# Editing a nanobody against a LexA family protein

A tryptophan on a loop, flanked by helices bearing acidic side chains, is the most distinctive residue of this site on a LexA family protein from Lacticaseibacillus. The binder is a 126-residue nanobody.

Target sequence: MRMLTPKQWRDRYIKILTLIDQSLDYQGCPPTLDSMGDKLHLSKSSVQVALVHMRRNGLVNWDRNAPRSLWVTEKGVSLYEEALHD

Starting nanobody: QVQLVETGGGLVQPGGSLRLSCTASGFAFKWYQMNWVRQAPGKGLEWLSGISGHGGSTYYADSVKGRFTISRDNAKNTLYLQMNSLQPDDTAVYFCAKNETTPKIAVTTVDAVGYWGQGTQVTVSS

Every structure and change in binding here comes from computation, not measurement. Residues are numbered sequentially along each chain, not by an antibody scheme.

In the starting model, the binder's CDR1 loop sets W31 against target D21, V72, V77 and Y80, with a hydrogen bond to E81. Beside it, binder K30 forms salt bridges with target D21 and D25. CDR2 reaches the target through H54, and CDR3 through T102 and K104. Each mutant is compared with the baseline, the best design so far, which is initially the starting nanobody.

Mutant 1. The predicted outcome for Y to H at position 32, in CDR1, is a loss of binding. Y32 lies against target E74 and hydrogen-bonds to it. The shorter histidine may not reach that carboxylate, although the mutant cannot be placed on the target reliably enough to tell.

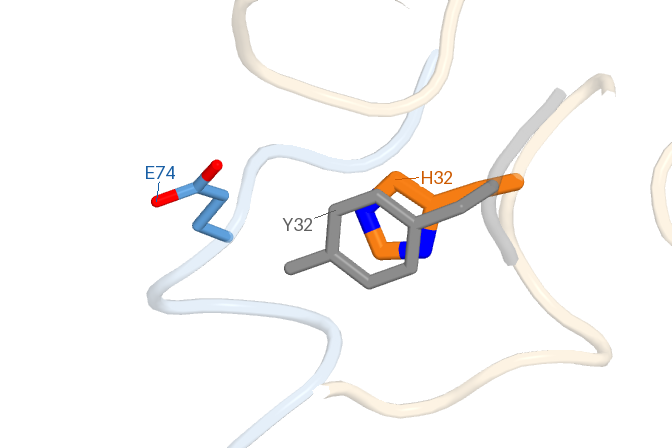
Y to H at position 32 beside target E74, with the old side chain gray, the new one orange and target residues blue. In every panel, a dashed line is a polar contact in that particular model; a bond that most other predictions lack is treated as absent in the text.

Mutant 2. The binder is modified by H to G at position 54, in CDR2, and its predicted affinity falls sharply. H54 hydrogen-bonds to target D21 and rests against L24 and D25. Glycine has no side chain to do either job, a likely reason why no dependable binding arrangement emerges.

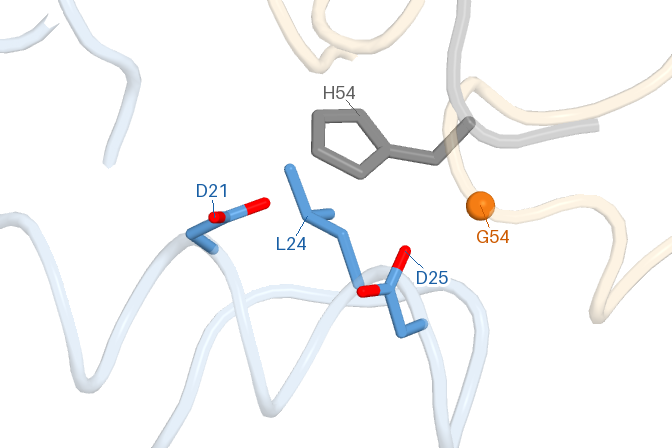
H to G at position 54, with target D21, L24 and D25.

Mutant 3. With Y to Q at position 32, computed binding trails that of the baseline. Glutamine could in principle donate a hydrogen bond to target E74, but it lacks tyrosine's rigid ring. The modelled complex is uncertain, so the value of that ring is an inference.

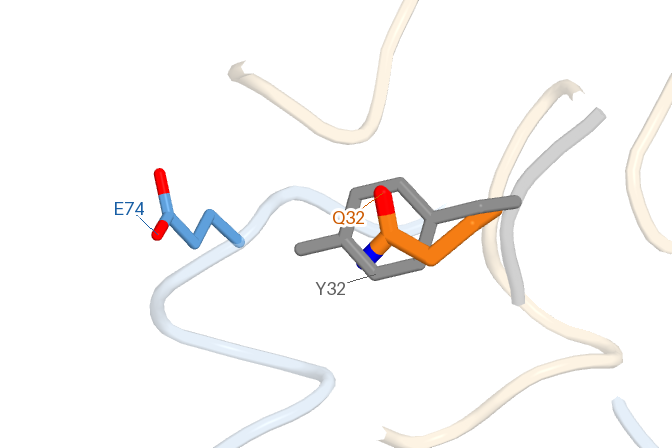
Y to Q at position 32, with target E74.

Mutant 4. The edit Y to R at position 32 gives a binder expected to be looser than the baseline. A positive charge might seem suited to target E74, yet no trustworthy placement results. Tyrosine's shape may matter more here than complementary charge.

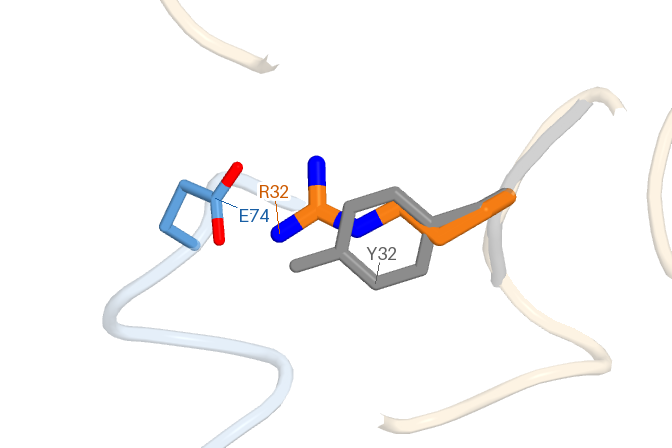
Y to R at position 32, overlaid on the baseline pose, with target E74.

Mutant 5. For A to K at position 28, in CDR1, the computed result is a loss. A28 sits against target E81, whereas the lysine's contacts cannot be established. A long side chain may fit poorly there, even beside an acid.

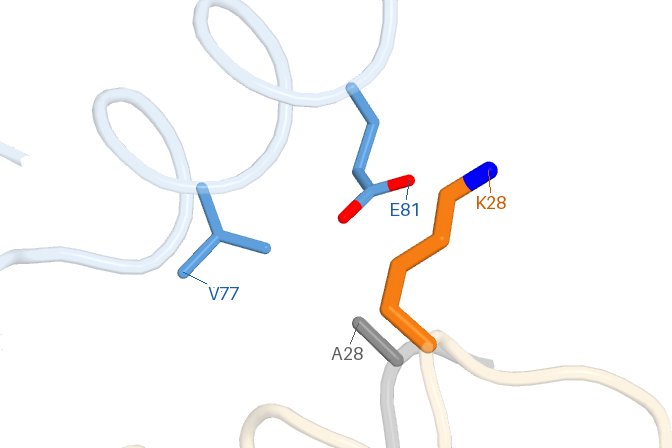
A to K at position 28, with target V77 and E81.

Mutant 6. When the binder takes W to P at position 31, its modelled affinity drops steeply. Proline cannot replace the indole's broad contact with target D21, V72, V77 and Y80, or its hydrogen bond to E81, and it may also distort CDR1. The model finds no convincing fit.

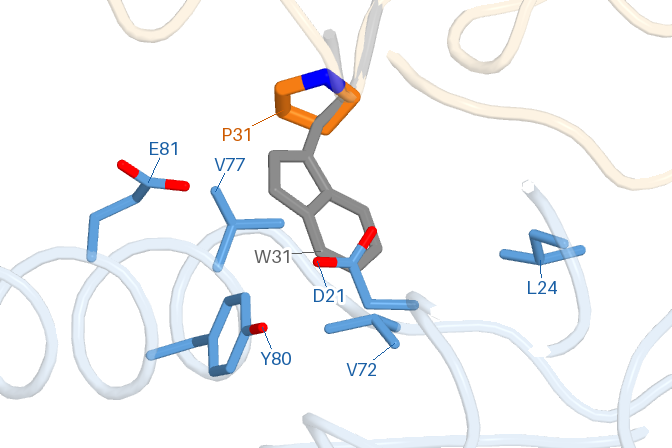
W to P at position 31, overlaid on the baseline pose, with target D21, L24, V72, V77, Y80 and E81.

Mutant 7. With T to Y at position 101, in CDR3, predicted binding lags far behind the baseline. T101 only grazes target E74, so lost contacts do not explain the result. Crowding by the larger ring is possible, but the mutant's position is unresolved.

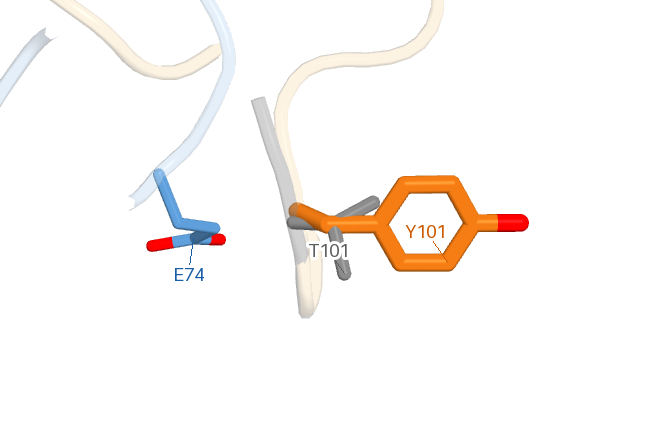
T to Y at position 101, overlaid on the baseline pose, with target E74.

Mutant 8. The edit H to N at position 54 yields a much looser binder in the prediction. Asparagine can mimic some of histidine's hydrogen bonding, but it may be too small to reach target D21 while covering L24 and D25. No reliable structure is available to check this.

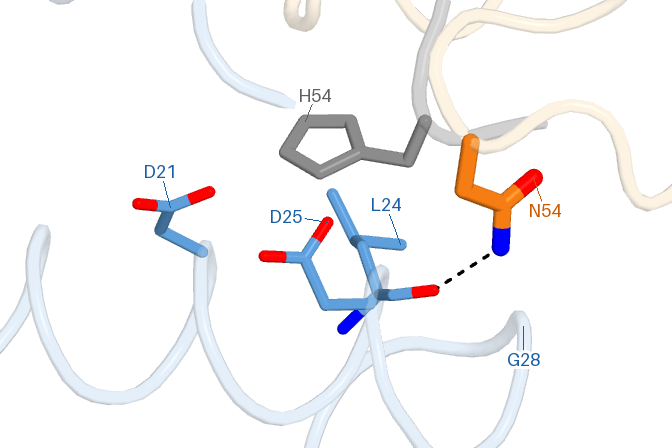
H to N at position 54, with target D21, L24, D25 and G28.

Mutant 9. The modelled outcome for H to Y at position 54 is a loss. It is milder than with glycine or asparagine, perhaps because a ring preserves some contact with target L24 and D25, though how this mutant sits remains unclear.

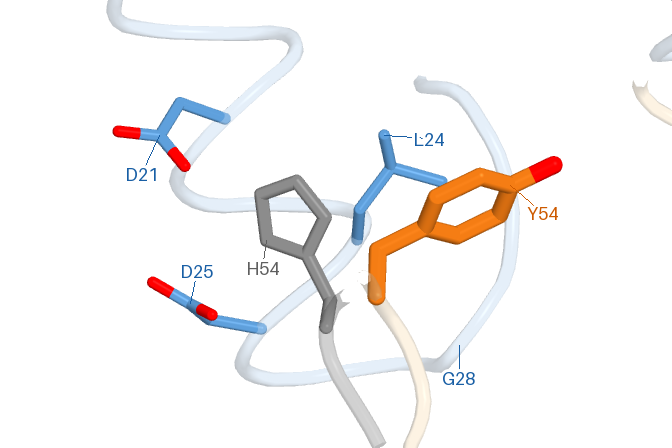
H to Y at position 54, overlaid on the baseline pose, with target D21, L24, D25 and G28.

Mutant 10. The binder receives T to E at position 102, in CDR3, and its computed affinity falls. T102 hydrogen-bonds to the backbone of target V72. Glutamate lacks the hydroxyl and brings negative charge to an acidic site, and either could account for the poorly defined complex.

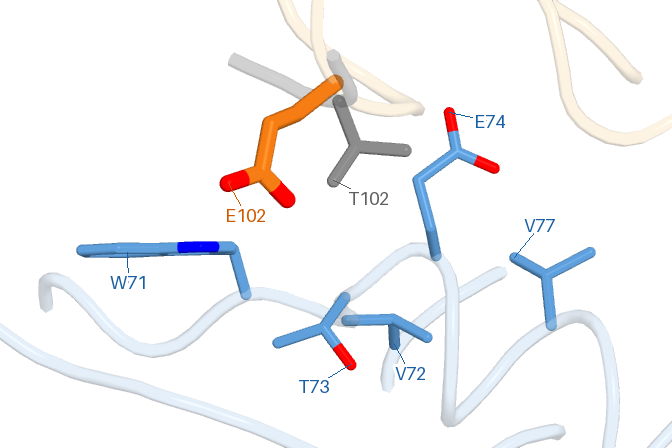
T to E at position 102, with target W71, V72, T73, E74 and V77.

Mutant 11. With P to K at position 103, in CDR3, predicted binding far surpasses that of the baseline. P103 has no consistent target contact, whereas K103 lies against W71, the target's loop tryptophan. Lysine's long hydrocarbon stem and positive tip both suit an indole ring, and removing proline may let CDR3 adjust. The gain comes even though binder K104 leaves target W71 and binder Y32 loses its packing against target E74. This mutant becomes the baseline.

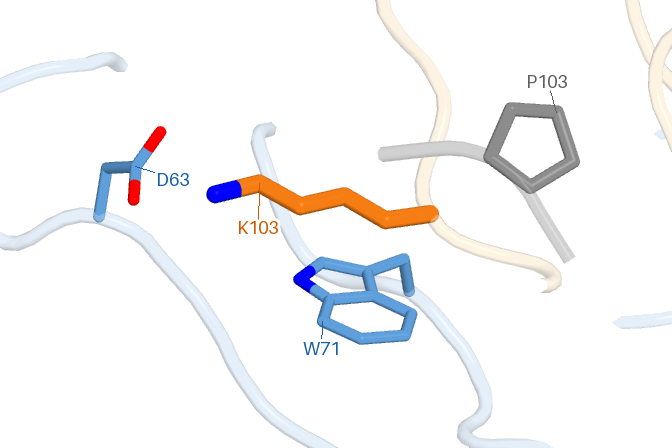
P to K at position 103, with target D63 and W71.

Mutant 12. The edit T to V at position 102 produces a binder expected to be far looser than the new baseline. Valine nearly matches threonine in shape but has a methyl in place of the hydroxyl. Although the mutant has no well-defined placement, this comparison suggests that the hydrogen bond to the target's V72 backbone is important.

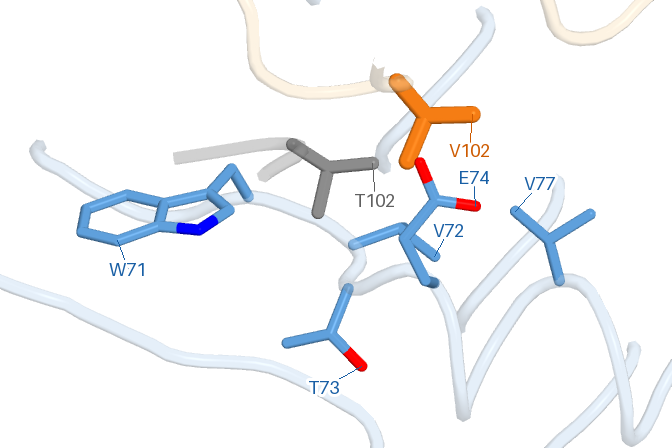
T to V at position 102, with target W71, V72, T73, E74 and V77.

Mutant 13. For H to L at position 54, the predicted result is a loss. Leucine gives up the hydrogen bond to target D21 and settles against Q22, D25 and Y26. Target D25 now takes hydrogen bonds from binder S52 and the backbones of G53, L54 and G56, while binder K30 loses its salt bridges to D21 and D25. The new bonds apparently do not make up for the old ones.

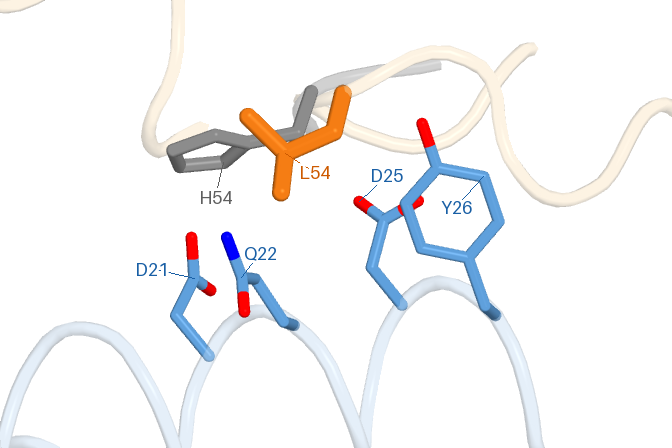
H to L at position 54, with the baseline binder overlaid on the new pose, beside target D21, Q22, D25 and Y26.

Mutant 14. The binder is altered by G to Y at position 56, in CDR2, and its modelled affinity declines. G56 merely brushes target G28, while tyrosine contacts Q27 and G28 and hydrogen-bonds to the D25 backbone. These added contacts do not explain the decline. The loop may need glycine's conformational freedom.

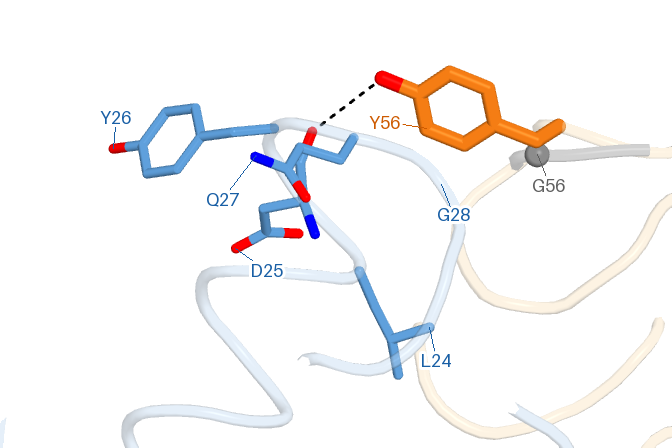
G to Y at position 56, with target L24 through G28.

Mutant 15. With T to E at position 102, now alongside K103, computed binding falls far short of the baseline. E102 touches target T73, hydrogen-bonds to the E74 backbone, and bonds to W71 through its own backbone. The link to target V72 is gone, however, which again points to a role for threonine's hydroxyl.

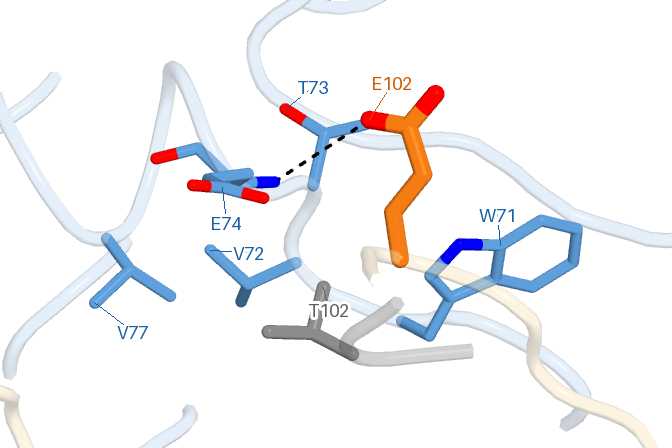
T to E at position 102, with target W71 through E74 and V77.

Mutant 16. The edit K to R at position 104, in CDR3, gives a binder predicted to be tighter than the baseline. K104 has no steady partner in that baseline, but arginine rests against target L24 and W71. It keeps the positive charge, and its longer reach and flat guanidinium group probably suit these side chains better. The edit is kept.

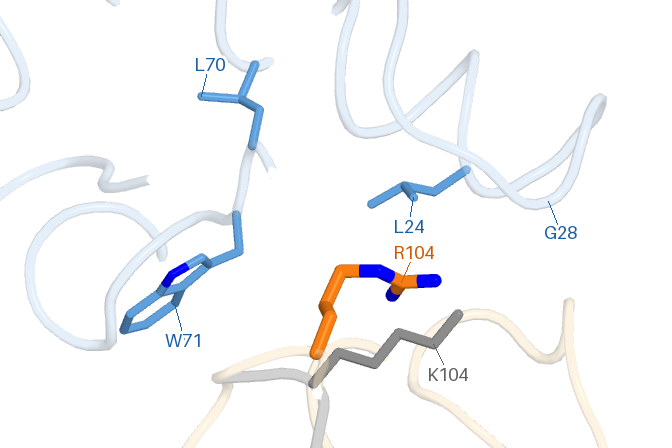
K to R at position 104, with target L24, G28, L70 and W71.

The best design overall combines P to K at position 103 with K to R at position 104. It is predicted to bind far better than the starting nanobody, and its interface is modelled with moderate confidence.

Final nanobody: QVQLVETGGGLVQPGGSLRLSCTASGFAFKWYQMNWVRQAPGKGLEWLSGISGHGGSTYYADSVKGRFTISRDNAKNTLYLQMNSLQPDDTAVYFCAKNETTKRIAVTTVDAVGYWGQGTQVTVSS

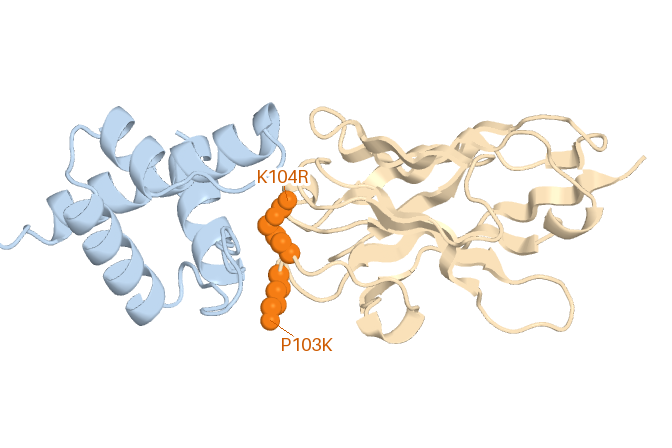
The whole final complex, with the target pale blue, the binder pale orange and the side chains that differ from the start as orange spheres.

For this target, the predictions favor long, positive side chains at binder positions 103 and 104, with lysine against target W71 and arginine spanning W71 and L24. They also favor keeping the binder's W31 for broad packing, Y32 for target E74, H54 for the target helix around D21, and T102 for the target's V72 backbone. Binder K30 pairs with target D21 and D25, although no edit tests it directly.

The predictions argue against lysine at position 28, tyrosine at 56 or 101, and valine or glutamate at 102. Positive charge is not favored everywhere on this acidic site, and new contacts tend not to help when they cost an existing hydrogen bond or salt bridge.